Substitutions in a minibinder against ribosome-binding factor A

Target, ribosome-binding factor A: MNWRSDKLKSMFLEELNMVISKREDLKEIAFFTITDVELIDEGKILNVYFSVYDTKEKLNEKIEILTAKLNEISNEIKGKIRKRIRTKFVPNIVFKYDNTPDRASRIEEIFKKINSKYSY

Starting binder: MSEEEKVKEIEEKLKEFVKEEVRRLGEEIKKLTVRYNEEGDIASVLIKFENGYIAAIFLFSKDLEILKEQASVAIPSLIETIRRREQ

Here is the predicted structure of the unmutated complex.
């Protein structure tokens, strides 16, 4: 991965952190992880992969809501990145769920403990 | 305790917890940034691993122990994702 791609990823994560820290509505959905950032289509698209954590029964609802919320703020993030760098070309930012399959069993057990603590 | 002192305490303790969790799972951190925004009850954990992988974790609570519980879910999942992508 070239130097400009790594610099763009770092700036994106910094701006994402600043924007997310102001979004109180996200905490009612889930905590989450940005698991990968991928620059494709000759630098025109920045794919941002995220994981969210819950039981299988609740997971699809949280994925849908969080995906919509994150993509809603993507233009704000793009605008902040454009202000930081002196280039006219900033990629379109797309948030995608990271559906890496087989990690769910241990996470689901931990979440059953967490959810039983807070389900009442 | 002042709000600034509470934020620093959360950041320092969460940072140490993350270091311990990553080390126990057999990975090494090159750079770790932890920030806590008390207004939104949001902690962000930015990790650059020695293998070059970069990730971010966003955690939500005013309670440090809940932040640690969330991190204990997120960190193993993140590391497993990194390892599978390197295959």
């Amino acid at each position: 991965m070239n130097w400009r791609s790594d610099k763009l990823k770092s700036m994106f994560l910094e701006e994402l952190n600043m924007v997310i820290s102001k979004r109180e509505d996200l905490k009612e959905i889930a905590f989450f992880t940005i698991t990968d950032v991928e620059l494709i289509d000759e630098g025109k698209i920045l794919n941002v992969y995220f994981s969210v954590y819950d039981t299988k029964e609740k997971l699809n609802e949280k994925i849908e809501i969080l995906t919509a919320k994150l993509n809603e703020i993507s233009n704000e993030i793009k605008g902040k990145i454009r202000k930081r760098i002196r280039t006219k070309f900033v990629p379109n930012i797309v948030f995608k769920y990271d559906n890496t399959p087989d990690r769910a069993s241990r996470i689901e057990e931990i979440f059953k403990k967490i959810n039983s603590k807070y389900s009442y | 305790m002042s709000e600034e002192e509470k934020v620093k305490e959360i950041e320092e303790k969460l940072k140490e917890f993350v270091k311990e969790e990553v080390r126990r799972l057999g990975e090494e951190i090159k750079k770790l940034t932890v920030r806590y925004n008390e207004e939104g009850d949001i902690a962000s954990v930015l990790i650059k691993f020695e293998n070059g992988y970069i990730a971010a974790i966003f955690l939500f609570s005013k309670d440090l122990e809940i932040l640690k519980e969330q991190a204990s879910v997120a960190i193993p999942s993140l590391i497993e994702t990194i390892r599978r992508r390197e295959q």

All structures and binding effects described here are predicted by computation, and none has been measured in the laboratory.

1. It seems from the prediction that the Ser44Ala mutant binds the target less strongly than the starting design. Ser44, on the binder's second strand, hydrogen bonds to target Asn17. Alanine still touches Asn17 but has no hydroxyl to offer its amide, which probably explains the loss. Ser44 stays.

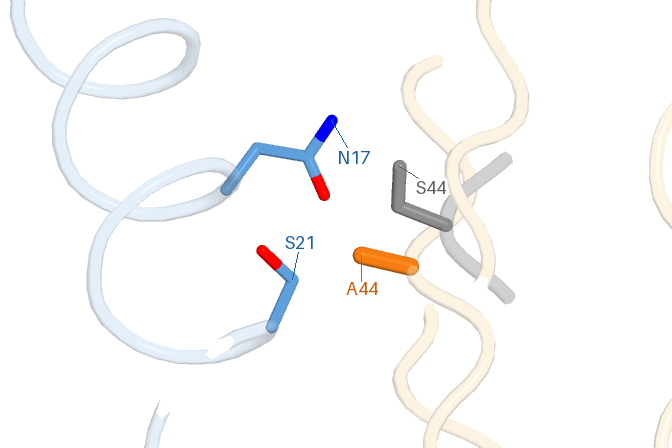
Ser44Ala beside target Asn17 and Ser21, with the old side chain in gray, the new one in orange and target residues in blue. Only one of the repeated predictions is pictured each time, with dashes for its possible hydrogen bonds; the text counts only contacts that most of the models share.

2. The Phe58Ile substitution reduces predicted affinity relative to the starting design. Phe58, on the third strand, rests against target Leu16, Asn17, Ile20, Phe32 and Ile34, and its backbone hydrogen bonds to that of Phe32. Isoleucine keeps the backbone bond but reaches only Ile20 and Phe32. A shorter, branched side chain apparently cannot cover this largely hydrophobic patch as the ring does, and Phe58 is kept.

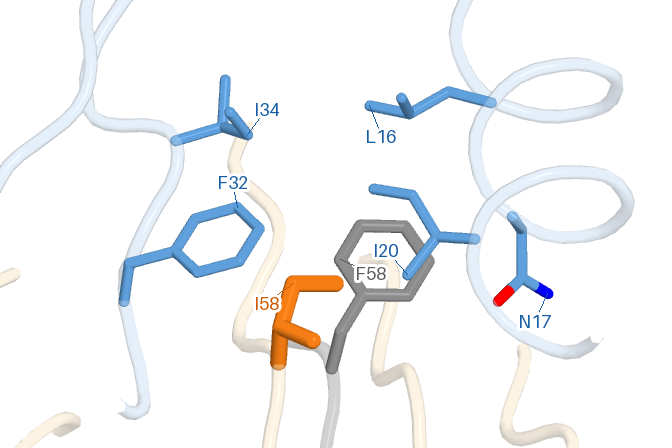
Phe58Ile with target Leu16, Asn17, Ile20, Phe32 and Ile34.

3. The Ile54Arg mutant is expected to be better able to bind the target than the starting design. Ile54, on the third strand, contacts only target Leu13. Arginine preserves that contact while adding a salt bridge to target Asp6 and a hydrogen bond to Ser10. It likely suits the site because its hydrocarbon stem can lie against the leucine while its charged tip reaches polar neighbors. This becomes the best design so far.

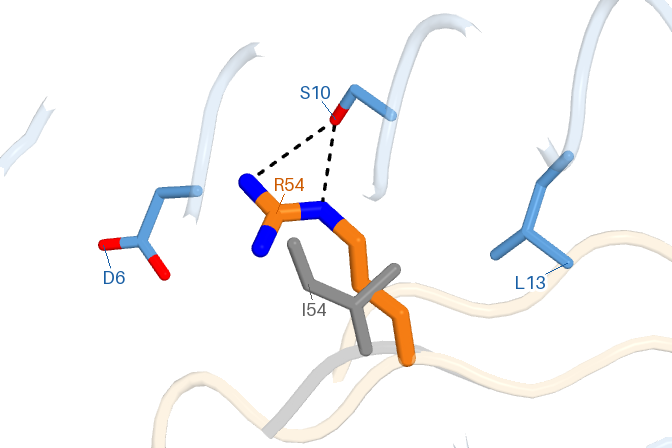
Ile54Arg with target Asp6, Ser10 and Leu13.

4. With Ser77Met, computed affinity holds at about the level of the best design so far. Ser77, on the binder's second helix, lies against target Tyr53. The longer methionine also reaches target Ile107, while binder Leu46 loses contact with target Asn17. The added hydrophobic contact brings no evident net benefit, and serine remains.

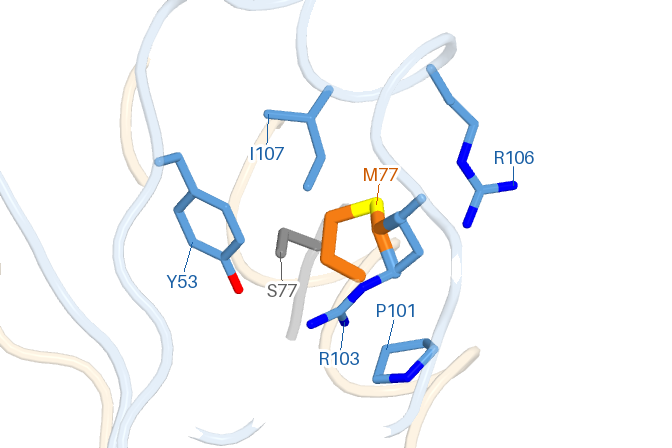
Ser77Met with target Tyr53, Ile107 and nearby residues.

5. The Phe60Tyr mutant appears, as modelled, to bind more strongly than the best design so far. Phe60, on the third strand, contacts target Leu26, Lys27, Ala30 and Phe32 and makes a backbone hydrogen bond with Ala30. Tyrosine instead sits against Lys27 and Phe31. Target Lys27 exchanges its salt bridge with binder Asp41 for a hydrogen bond to the backbone of binder Gly40. The new hydroxyl shows no hydrogen bond to the target, and these rearranged contacts do not clearly explain the gain. Tyr60 is carried forward with Arg54.

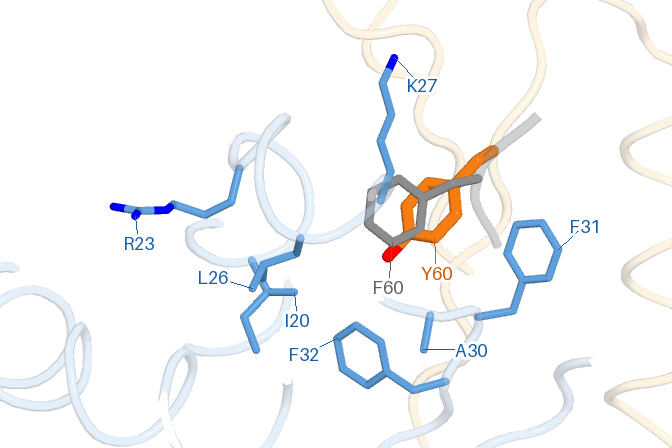
Phe60Tyr with target Leu26, Lys27, Ala30, Phe31 and Phe32.

6. The Arg54Ile substitution lowers predicted affinity compared with the best design so far, which now contains Tyr60. Isoleucine touches target Ser10 and Leu13 but gives up the salt bridge to Asp6 and the hydrogen bond to Ser10. Binder Lys48 also loses its own salt bridge to Asp6. These polar interactions seem to outweigh any cost of placing arginine near the positive charge of target Lys9, and Arg54 stays.

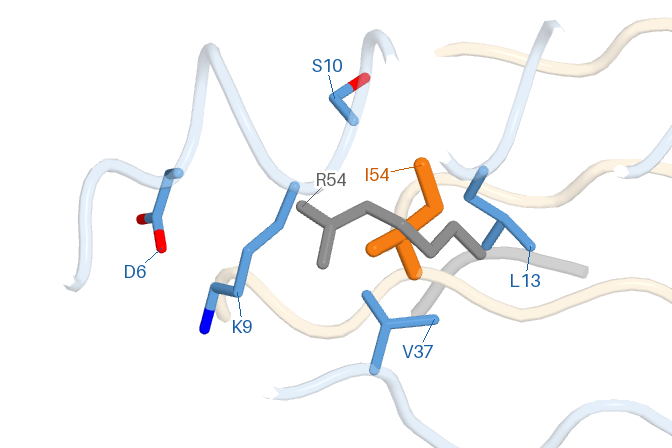
Arg54Ile with target Asp6, Lys9, Ser10 and Leu13.

7. The Ala74Tyr mutant is predicted to be less able to bind than the best design so far. Ala74, on the second helix, lies against target Tyr53, and the much larger tyrosine adds contacts with target Thr33 and Ile114. However, binder Phe58 loses its backbone hydrogen bond with target Phe32, and binder Gln70 parts from target Phe31. The ring may be making room for itself at the expense of the neighboring strand pairing. Alanine is retained.

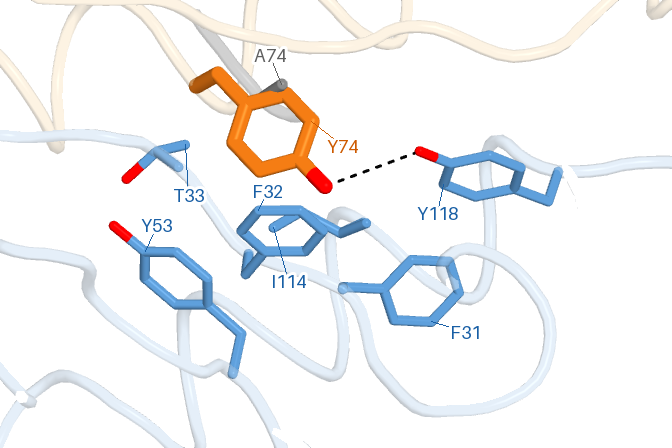
Ala74Tyr with target Phe31, Phe32, Thr33, Tyr53 and Ile114.

8. As a result of Tyr60Arg, predicted affinity falls far below that of the best design so far. Tyr60 rests on target Lys27 and Phe31. Arginine touches Lys27 and Ala30 and hydrogen bonds to the Lys27 backbone, but it leaves Phe31, and binder Gly40 loses its bond to Lys27. Losing the aromatic ring and bringing a positive charge next to a lysine could both contribute. Tyr60 is kept.

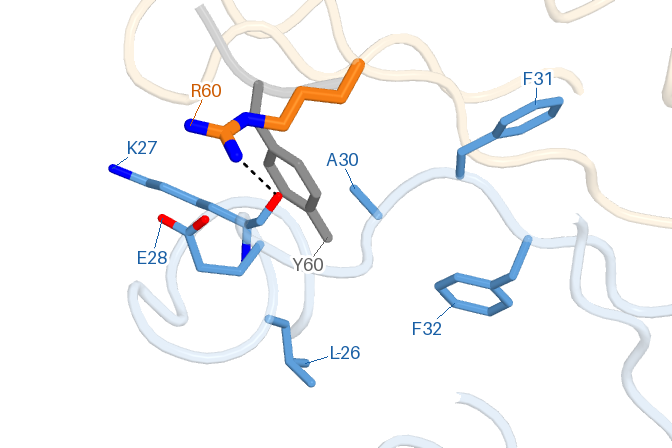
Tyr60Arg with target Leu26, Lys27, Ala30 and Phe31.

9. The prediction suggests that the Arg54Gln mutant binds less strongly than the best design so far. Glutamine keeps the hydrogen bond to target Ser10 and the contact with Leu13, but being neutral it cannot form a salt bridge with Asp6. The bridge from binder Lys48 to Asp6 disappears too. Together with the isoleucine results, this points to arginine's charge and reach as its useful features, since the Ser10 bond alone is not enough. Arg54 remains.

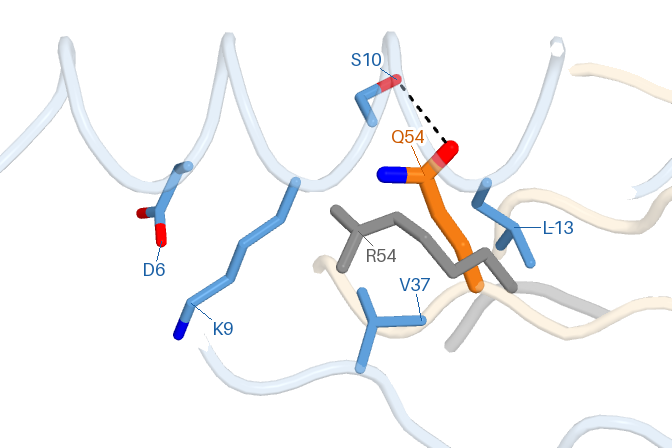
Arg54Gln with target Asp6, Lys9, Ser10 and Leu13.

10. The Arg84Ala substitution is about neutral for predicted affinity, relative to the best design so far. Arg84, near the end of the second helix, leans on target Thr100 without forming a salt bridge. Alanine only grazes target Thr100 and Ala104, while binder Thr81 comes into contact with Thr100. The long side chain seems to contribute little, though the substitution offers no gain and is not adopted.

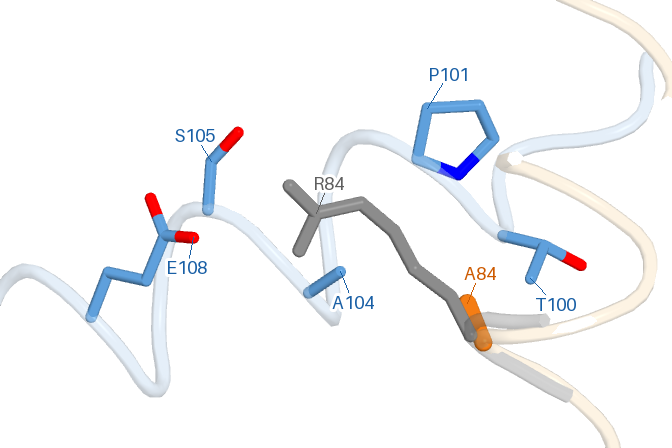
Arg84Ala with target Thr100, Pro101 and Ala104.

11. The Arg35Lys mutant is expected to bind about as well as the best design so far. Arg35, on the first strand, only brushes target Asn17 and Met18, and lysine makes no lasting contact with the target. A swap that preserves charge at the edge of the interface probably has little to disturb. Arg35 stays.

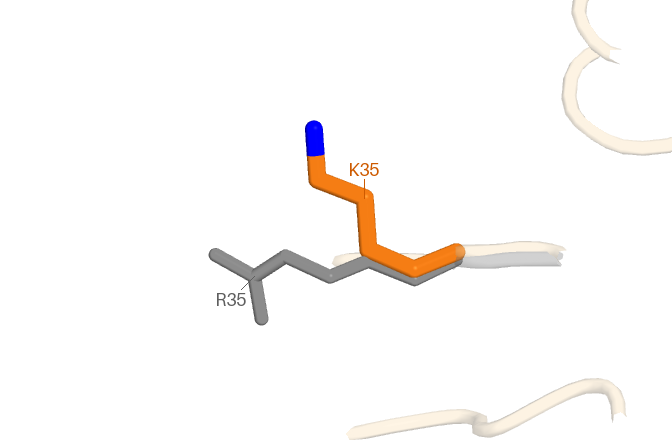
Arg35Lys, with the old binder laid onto the new pose and no target residue near enough to be drawn.

12. With Arg84Phe, computed affinity stays close to that of the best design so far. Phenylalanine keeps the arginine's contact with target Thr100 and adds one with Pro101. Rings often stack well on proline, but no benefit emerges here. Small, aromatic and charged side chains all fare alike, suggesting a tolerant position, and Arg84 is left in place.

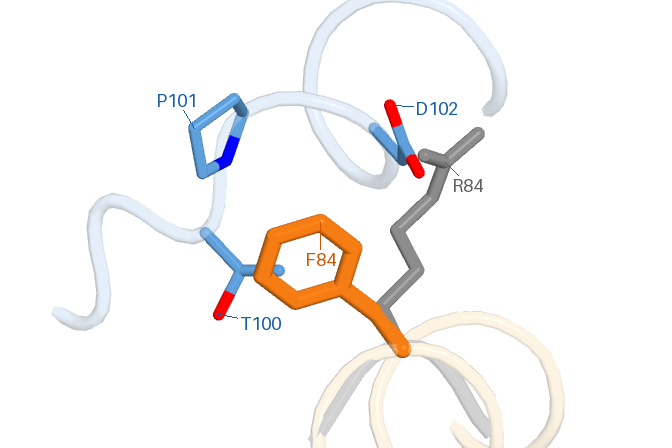
Arg84Phe with target Thr100, Pro101 and Asp102, the old binder laid onto the new pose.

13. It seems that the Asp41Glu mutant, as modelled, binds about as strongly as the best design so far. Asp41, on the second strand, has had only a glancing contact with target Lys27 since Tyr60 was introduced. Glutamate is longer and carries the same charge, but it likewise just skims the lysine and does not restore the salt bridge. Asp41 is retained.

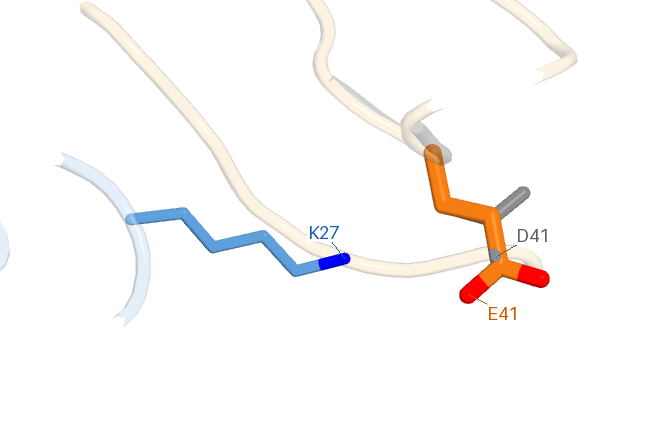
Asp41Glu with target Lys27, the old binder laid onto the new pose.

14. The Arg85Leu substitution sharply reduces predicted affinity compared with the best design so far. Arg85, at the end of the second helix, forms salt bridges with target Asp36 and Asp98 and hydrogen bonds to target Thr35, including its backbone. Leucine can do none of this. It settles against target Pro101, and the binder shifts on the target. Unlike its neighbor Arg84, this arginine appears to anchor the binder at an acidic site, and it stays.

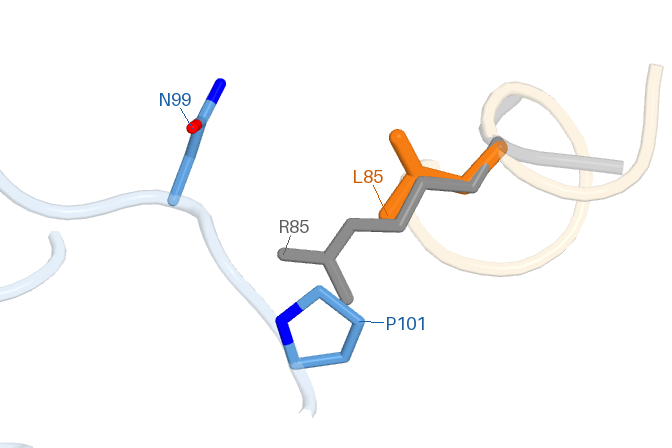
Arg85Leu with target Asn99 and Pro101, the old binder laid onto the new pose.

15. The Phe58Ile mutant, now made with Arg54 and Tyr60 present, is predicted to be far less able to bind than the best design so far. Here Phe58 contacts target Asn17, Ile20, Ser21, Phe32 and Ile34. Isoleucine merely grazes target Phe31, Phe32 and Thr33, and this time the backbone bond with Phe32 is lost as well. Binder Asn37 also loses its hydrogen bond to target Ser21, and Arg54 comes away from target Leu13. This wider loosening may explain why the penalty is larger than before. Phe58 is kept.

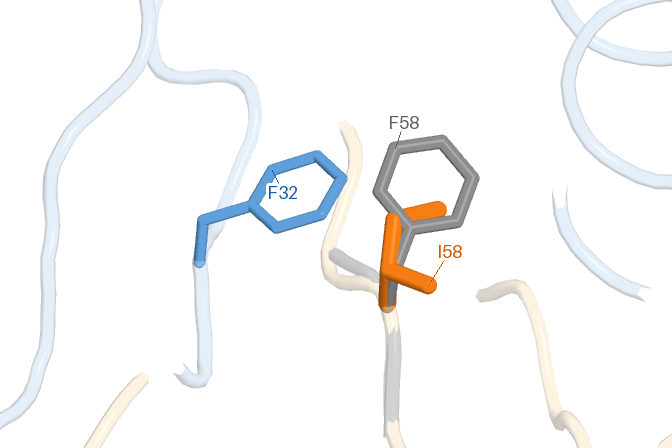
Phe58Ile with target Phe32, the old binder laid onto the new pose.

16. As a result of Ala55Gln, predicted affinity decreases relative to the best design so far. Ala55, on the third strand, sits in light contact with target Leu13, Thr33, Ile34 and Thr35. Glutamine presses against Thr35 and hydrogen bonds to its backbone, but binder Phe58 loses contact with target Ser21 and Ile34, and binder Leu46 with target Glu14. The extra bulk may unsettle the surrounding packing by more than the new bond repays. Ala55 remains.

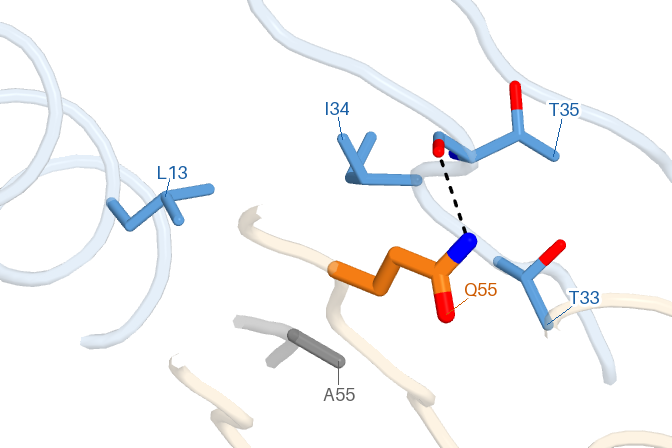
Ala55Gln with target Leu13, Thr33, Ile34 and Thr35.

The best design overall carries Ile54Arg and Phe60Tyr. It is predicted to bind far better than the starting design, and its interface is modelled with confidence.

Final binder: MSEEEKVKEIEEKLKEFVKEEVRRLGEEIKKLTVRYNEEGDIASVLIKFENGYRAAIFLYSKDLEILKEQASVAIPSLIETIRRREQ

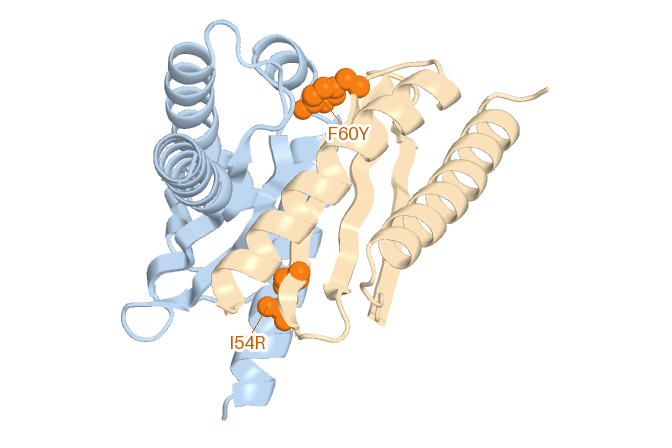
The whole final complex, with the target in pale blue, the binder in pale orange and the side chains at the Ile54Arg and Phe60Tyr substitutions as orange spheres.

Against this target, the predictions favor a binder whose third strand pairs with the target's strand, through backbone hydrogen bonds from Ala56 to target Ile34 and from Phe58 to target Phe32. Position 58 does best with a broad ring covering target Ile20, Phe32 and Ile34. Position 60 also favors an aromatic side chain, with tyrosine ahead of phenylalanine beside target Lys27 and Phe31. Polar contacts support this core: a long, positive side chain at 54 for target Asp6 and Ser10, another at 85 for target Asp36, Asp98 and Thr35, and a serine hydroxyl at 44 for target Asn17.

The predictions argue against removing either of those positive charges, shrinking the ring at 58 or putting arginine at 60. They also favor keeping positions 55 and 74 small, since the larger side chains tried there make new contacts while disturbing those of Phe58. The substitutions tried at 35, 41, 77 and 84 make little predicted difference, so these positions appear to offer some freedom but no ready gain.